Designing an antibody Fv against a CinA C-terminal domain-containing protein

The target was a CinA C-terminal domain-containing protein from Campylobacterota.

Target sequence: MKEIRKKTEQIIHTLTEKKQTITFAESCTGGRIAAEFTAVSGASNVLYGSAVTYSNEIKHQWLGVDNDVLEKFGAVSRECVSQMLDGIIKMANADYAIAISGIAGPTGDTELKPVGTVYIGIETPFGSEVYHCHFHGNREQVQEQSVVFAIEKLGDTINKSF

Starting Fv, numbered sequentially along each chain: VH: EVHLLESGGNLVQPGGSLRLSCAASGFTGKIKSMSWVRQAPGKGLEWVSGVGRKQTGGDYADAVKGRFTITRDNSKNTLYLQMNSLRAEDTAIYYCAKEGLTVKEGLTVSWGQGTLVTVSS VL: DIQMTQSPSSLSASVGDRVTITCQASQDIGYNLAWYQQKPGKAPELRIYDSTVLATGVPSRFSGSGSGTDFTFTISSLQPEDIATYYCQQKDLTVWTFGPGTKVDIK

Structure prediction before any mutation:
């Protein structure tokens, strides 16, 4: 959405002034969060790198997600996204991170996790959280809502100034 | 099994200071956050302060901002709450809580027994 | 910023009754809502997280539902050991906000 462009600009401005960096570990969004940031002039001040870890094996190899977590809880889980945050923060040596794993559809659902189930993790210097979301619509709409939620929630978190 | 033990609660006069400690042991899995939650006699639960998995910084309820400081020492597995400029309305049982994620149990929250702080002239 | 309300503030019910408690958030919090049980003189204990997920070891008579702003906690068949005050709680990053609590007694 166009509204998140303004939110992204504000985030980049704030992080640039604070000399802080951000990174991303994306799965179902396929790099869309990083793309939203790079569409803004000055993104290189805060975004040095990110990863699209689409398969379980790459989540394990690149980000250190435990194979036991992937087996027991699956890639679309609070547990996996929490470990994706750990891995990408360490890998990029960043102050902030967003990690996303979810089921954009039209397939990939399980009995307990319908299409539209997305876990979105946010890490800050002061704390972290994983949000359990259920977005509606087709594959692209689920991906877009995931990006919007992540950017809006990050912006709200930064503005609270803990 | 995770065990949390609070200490440092006492009777103090208004304007005084106290330092609460919460010793944690028996970890399984990753520590997501640690928090202080208080409960005045006959009242509900009130979140006071929290700190995430990174040890820097902390969040505070408006009622205590500027007077209380949360500190987390991972080498000792101990959470502290430095309480300055105490007021009568700070009288409460102060609980330590630890949020964690484990492969076996998923999300867990462990609580200590609480330590009583009484602020009275 | 986020206010939580609970209804009712107290209730009395008989053993075996279905008990329902509601919680309302001042803004959309998705599924990020927990329910705690606190027995007199004891620390709170987590019963439900992510709105619907039973914490480990919690009896199946407890359940939760809802998303967004409106949430429900249900005890399908009240037992004597369920006498407690129940709190909903949301978490926004490291900040926790508790509801005012609902006291549950046996008639």

All structures described here, and every gain, loss or tie in binding, were computed rather than measured.

The first candidate carried VH D59E, and predicted binding held steady. In CDR-H2, D59 had rested against target F162, whereas the longer glutamate only grazed target K160. The backbone of VH K104 also lost a hydrogen bond to target K72. Neither contact seemed critical, and the starting design remained the reference.

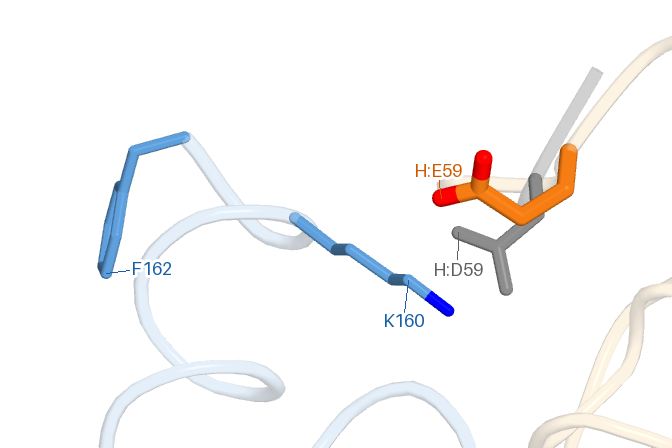
VH D59E near target K160 and F162, with the old side chain gray, the new one orange and target residues blue. Here and below, any dashes link polar atoms that lie close in one sampled model; the text counts only contacts that most of the models share.

The complex bearing VH R53N + VL L93F was predicted to be tighter than the reference. In CDR-H2, R53 had formed salt bridges with target D86 and E123; asparagine gave these up and only brushed the surface, while neighboring VH K54 paired with E123 instead. VH G52 lost its backbone hydrogen bond to target F126. In CDR-L3, phenylalanine kept the leucine's contacts with target G127, S128, E129 and T157 and also reached I122 and T124. The larger ring plausibly filled this patch between strands and helix better, although neither swap was tested alone. Both were carried into the new reference.

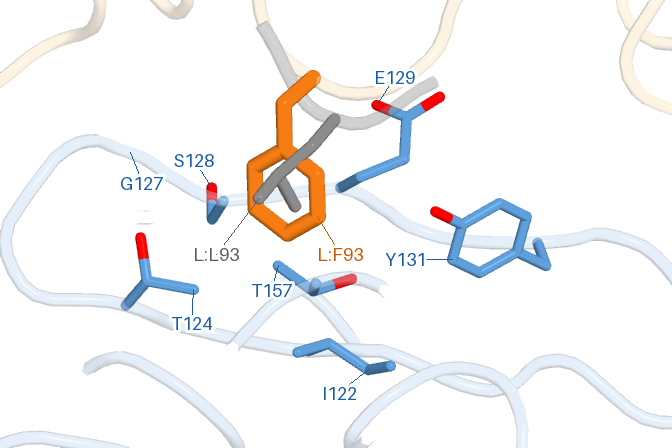
VL L93F among target I122, T124, G127, S128, E129, Y131 and T157.

For VH K104S, the computed result was parity with the reference. This CDR-H3 residue hydrogen-bonded to target K72 through its backbone, which serine did just as lysine had. The swap was not kept.

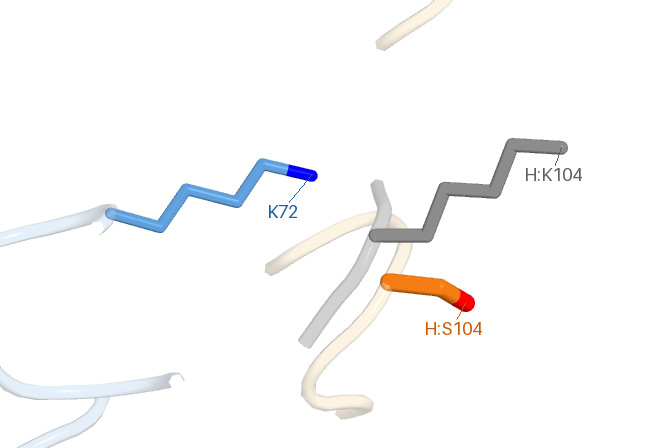
VH K104S beside target K72.

The VL D50S candidate was dropped, with far weaker predicted binding. In CDR-L2, D50 had formed a salt bridge with target R78 and lain against H132. The candidate could not be placed reliably on the target, so its contacts were unknown. Serine is short and uncharged, and losing the carboxylate opposite R78 was the likely cause.

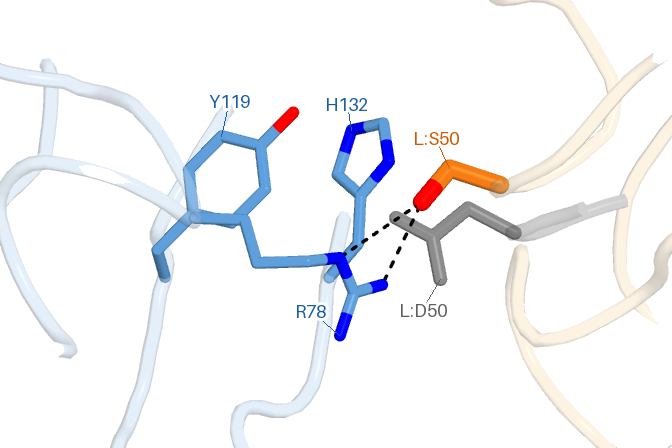
VL D50S with target R78, Y119 and H132.

After VH G106Y + VL D50Y, predicted binding was sharply reduced, and the pair was discarded. G106, in CDR-H3, had only skimmed target F73 and E79, and no dependable structure emerged to show where either tyrosine went. Like serine, tyrosine at VL 50 removed the charge facing target R78, which could explain the loss, though the added bulk at VH 106 might have contributed.

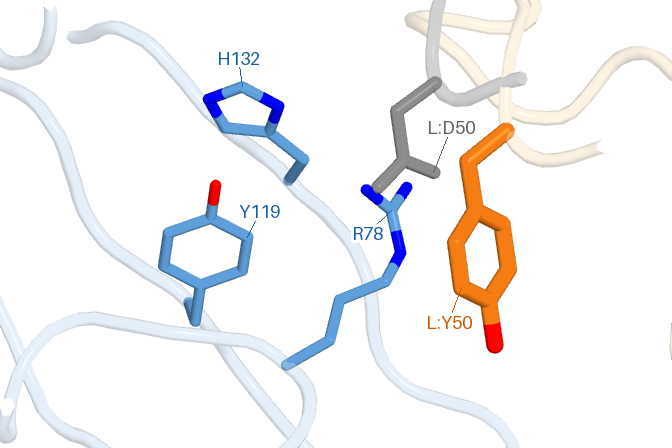
VL D50Y with target R78, Y119 and H132.

Introducing VL F93E gave much looser predicted binding and left the binding mode uncertain. The phenylalanine had covered the patch running from target I122 to T157. Glutamate probably suited it poorly because it replaced a broad nonpolar surface with a charge that is costly to bury, close to the target's own E129. Phenylalanine stayed.

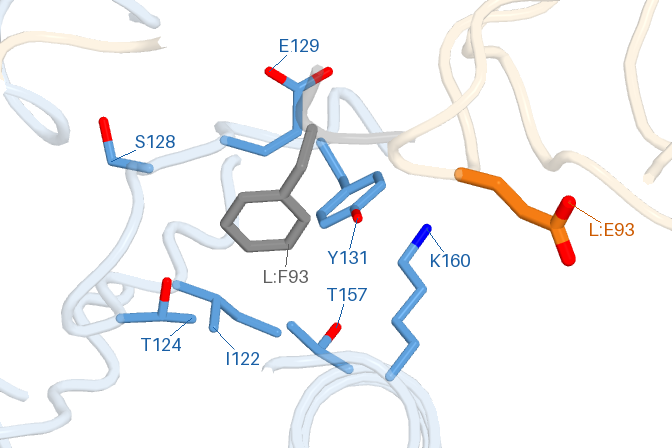
VL F93E, laid onto the reference pose, with target I122, T124, S128, E129, Y131, T157 and K160.

The complex with VH K32R + VL D50S was expected to be far looser than the reference, and neither swap was retained. In CDR-H1, K32 had formed a salt bridge with target E129 while lying near the like-charged R78. No trustworthy model showed whether arginine could do the same. Since VL D50S had caused a large loss by itself, this candidate showed only that arginine did not rescue it.

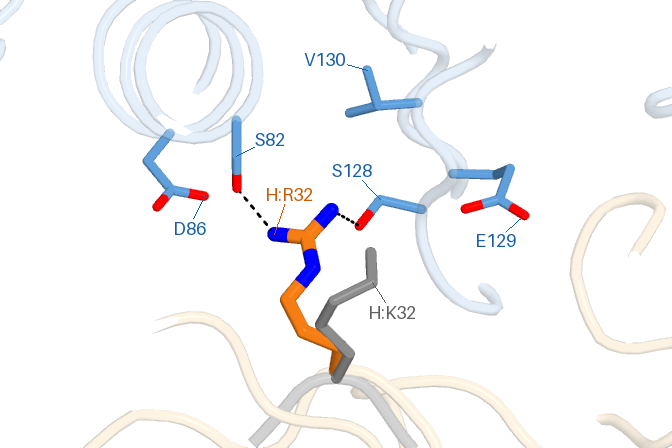
VH K32R with target S82, D86, S128, E129 and V130.

For VL N32Y + VL D92E, the computed result was a large loss, again without a settled binding mode. N32, in CDR-L1, had lain against target Y131, while D92, in CDR-L3, had hydrogen-bonded to Y131 and paired with K160. Both swaps enlarged side chains around the same target tyrosine, so crowding was plausible, but their effects could not be separated. The reference stood.

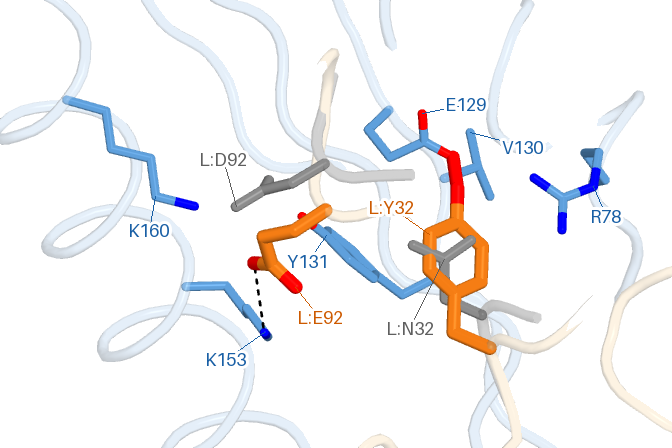
VL N32Y + VL D92E with target R78, E129, V130, Y131, K153 and K160.

The candidate with VH G106Y alone was predicted to bind worse and was set aside. Where glycine had made little contact, tyrosine hydrogen-bonded to target K72 and leaned on F73. However, VH L101 and V103 lost their contacts with target E79 and V69, VH K30 replaced K54 as the partner of target E123, and VH E99 came near the like-charged target E129. Accommodating the ring apparently cost more than its own contacts repaid.

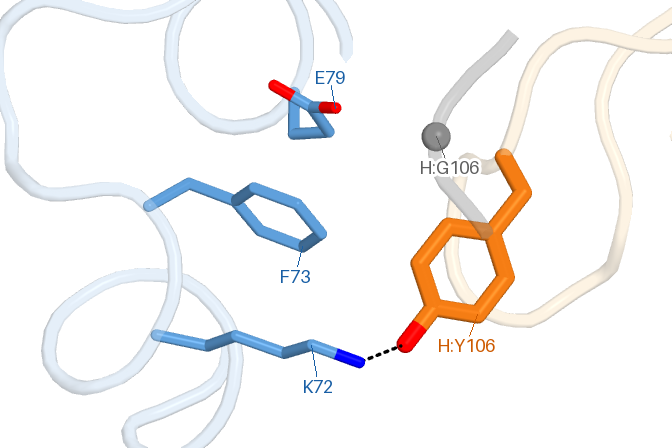
VH G106Y with target K72, F73 and E79.

Binding after VH K104E was, by prediction, unchanged, and lysine stayed. The backbone hydrogen bond to target K72 survived the charge reversal. With positive, neutral and negative residues all performing alike, this side chain seemed to contribute little.

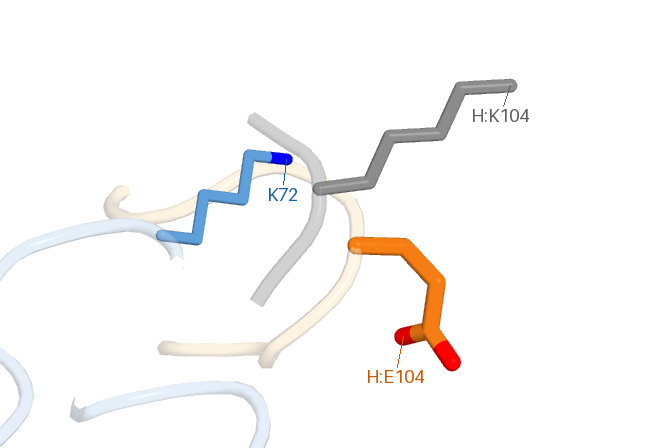
VH K104E beside target K72.

Introducing VL Y31G gave much tighter predicted binding. The CDR-L1 tyrosine had lain across target H132, C133 and H134 and hydrogen-bonded to H134. Glycine surrendered those side-chain contacts but formed hydrogen bonds to H132, including one from backbone to backbone. The backbone of VL D50 also bonded to H132, and VH V103 gained contact with target D66. Removing the ring probably let the loop settle against the target strand, with glycine's flexibility easing the fit. This candidate became the reference.

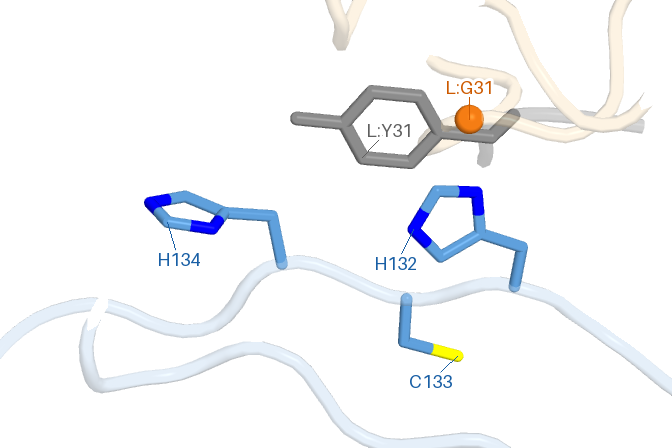
VL Y31G with target H132, C133 and H134.

The complex bearing VH V103P was likely no different from the reference in predicted strength. Valine, in CDR-H3, had touched target D66 and V69, while proline touched only D66. The site appeared to tolerate both a more rigid residue and the lost contact, but the swap brought no benefit and was not adopted.

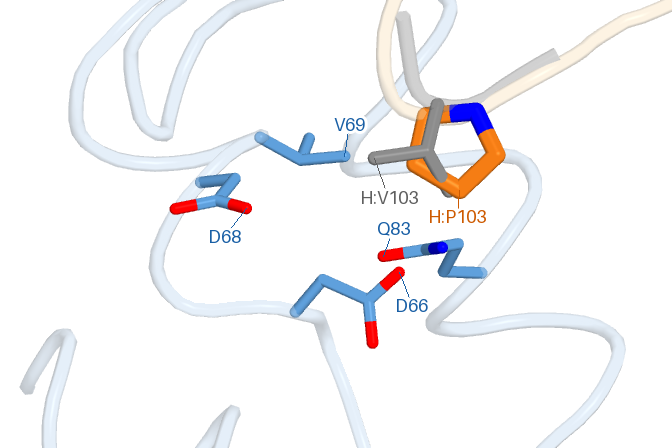
VH V103P with target D66, D68, V69 and Q83.

For VL D92E alone, the computed result was a gain over the reference. By this stage D92 paired with target K153, and both hydrogen-bonded to and rested on Y131. Glutamate kept all these interactions, and VH K30 gained contact with target D86. The extra methylene may have improved the geometry, though the contacts did not clearly explain the gain. The swap entered the reference. It also cast suspicion on VL N32Y in the earlier pair, although that candidate had still carried VL Y31.

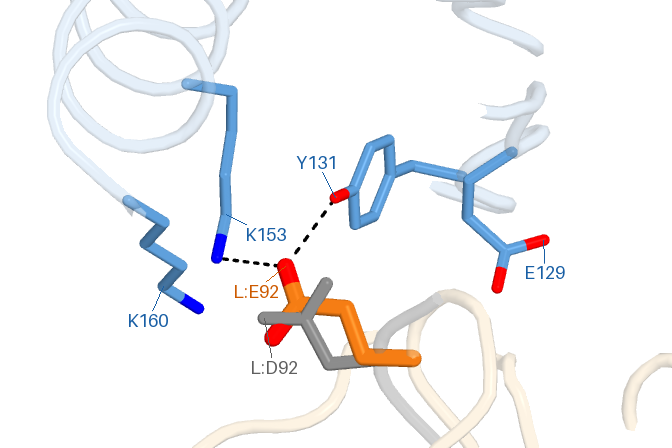
VL D92E with target E129, Y131, K153 and K160.

The VH Q55S candidate offered neither gain nor loss in predicted binding. Serine sat against target F126 as the CDR-H2 glutamine had, suggesting that the longer side chain was unnecessary. Elsewhere, VL D50 gained contact with target Y119 and VH K30 lost contact with target D86. Glutamine was retained.

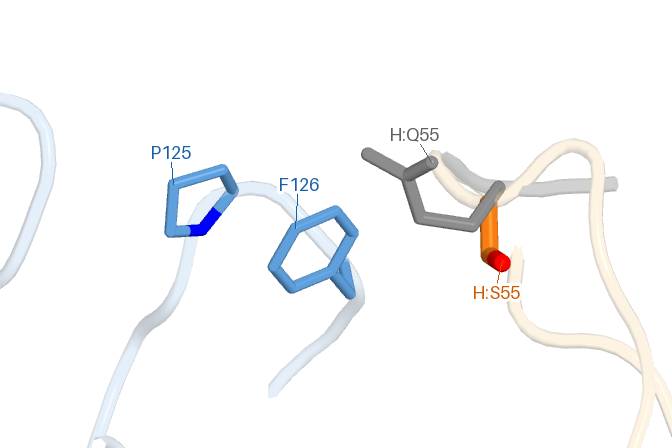
VH Q55S with target P125 and F126.

After VH G106N + VL K91R, predicted binding was greatly reduced. Asparagine pressed against target F73, which glycine had only skimmed. In CDR-L3, K91 had formed a salt bridge with target E129 despite lying near R78; arginine lost the bridge but remained near the like charge. VH K54 also lost its bonds to target E123 and T124, and VH K30 its contact with D86. Repulsion without a compensating attraction was a plausible cause, but enlarging VH 106 had been unfavorable before, so neither swap could be singled out. Both were rejected.

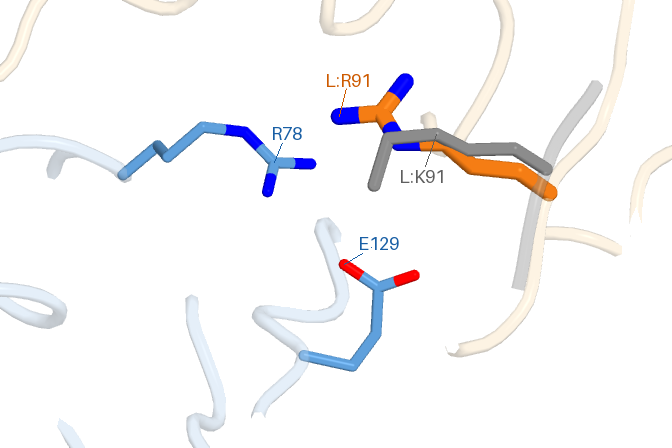
VL K91R with target R78 and E129.

The best design therefore carried VH R53N + VL Y31G + VL D92E + VL L93F. It had a confidently modelled interface and was predicted to bind far better than the starting Fv.

Final sequence: VH: EVHLLESGGNLVQPGGSLRLSCAASGFTGKIKSMSWVRQAPGKGLEWVSGVGNKQTGGDYADAVKGRFTITRDNSKNTLYLQMNSLRAEDTAIYYCAKEGLTVKEGLTVSWGQGTLVTVSS VL: DIQMTQSPSSLSASVGDRVTITCQASQDIGGNLAWYQQKPGKAPELRIYDSTVLATGVPSRFSGSGSGTDFTFTISSLQPEDIATYYCQQKEFTVWTFGPGTKVDIK

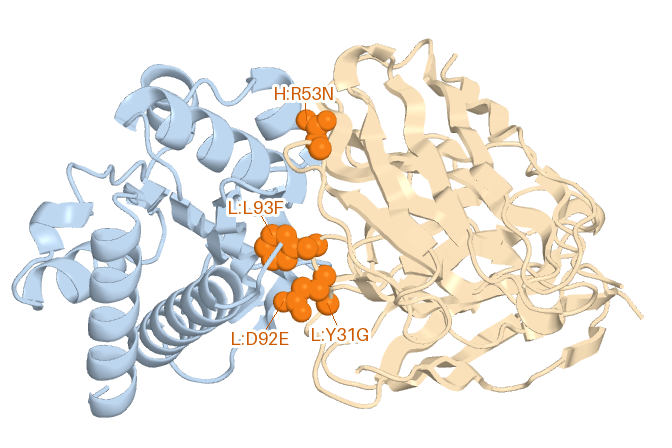
The final complex, with the target pale blue, the binder pale orange and side chains that differ from the start as orange spheres.

The predictions favored a binder whose VL fitted closely along the target strand from G127 to H132. They favored glycine at VL 31 for backbone bonding to target H132, aspartate at VL 50 opposite target R78, and a large nonpolar residue, here phenylalanine, at VL 93 over target T124, E129 and T157. Glutamate was preferred at VL 92, beside target Y131 and K153. The best model also used lysine at VL 91 to pair with target E129, asparagine at VL 32 to bond to the strand's backbone, and lysines at VH 30 and 54 to meet target D86 and E123. VH 55, 59, 103 and 104 tolerated the swaps tried.

The predictions argued against removing the charge at VL 50, placing an acid at VL 93, or putting tyrosine at VL 31 or VH 106. Tyrosine at VL 32, arginine at VL 91 and asparagine at VH 106 were also suspect, though tested only in pairs. Overall, they favored close backbone fit and well-matched charges over bulk added merely to make more contacts.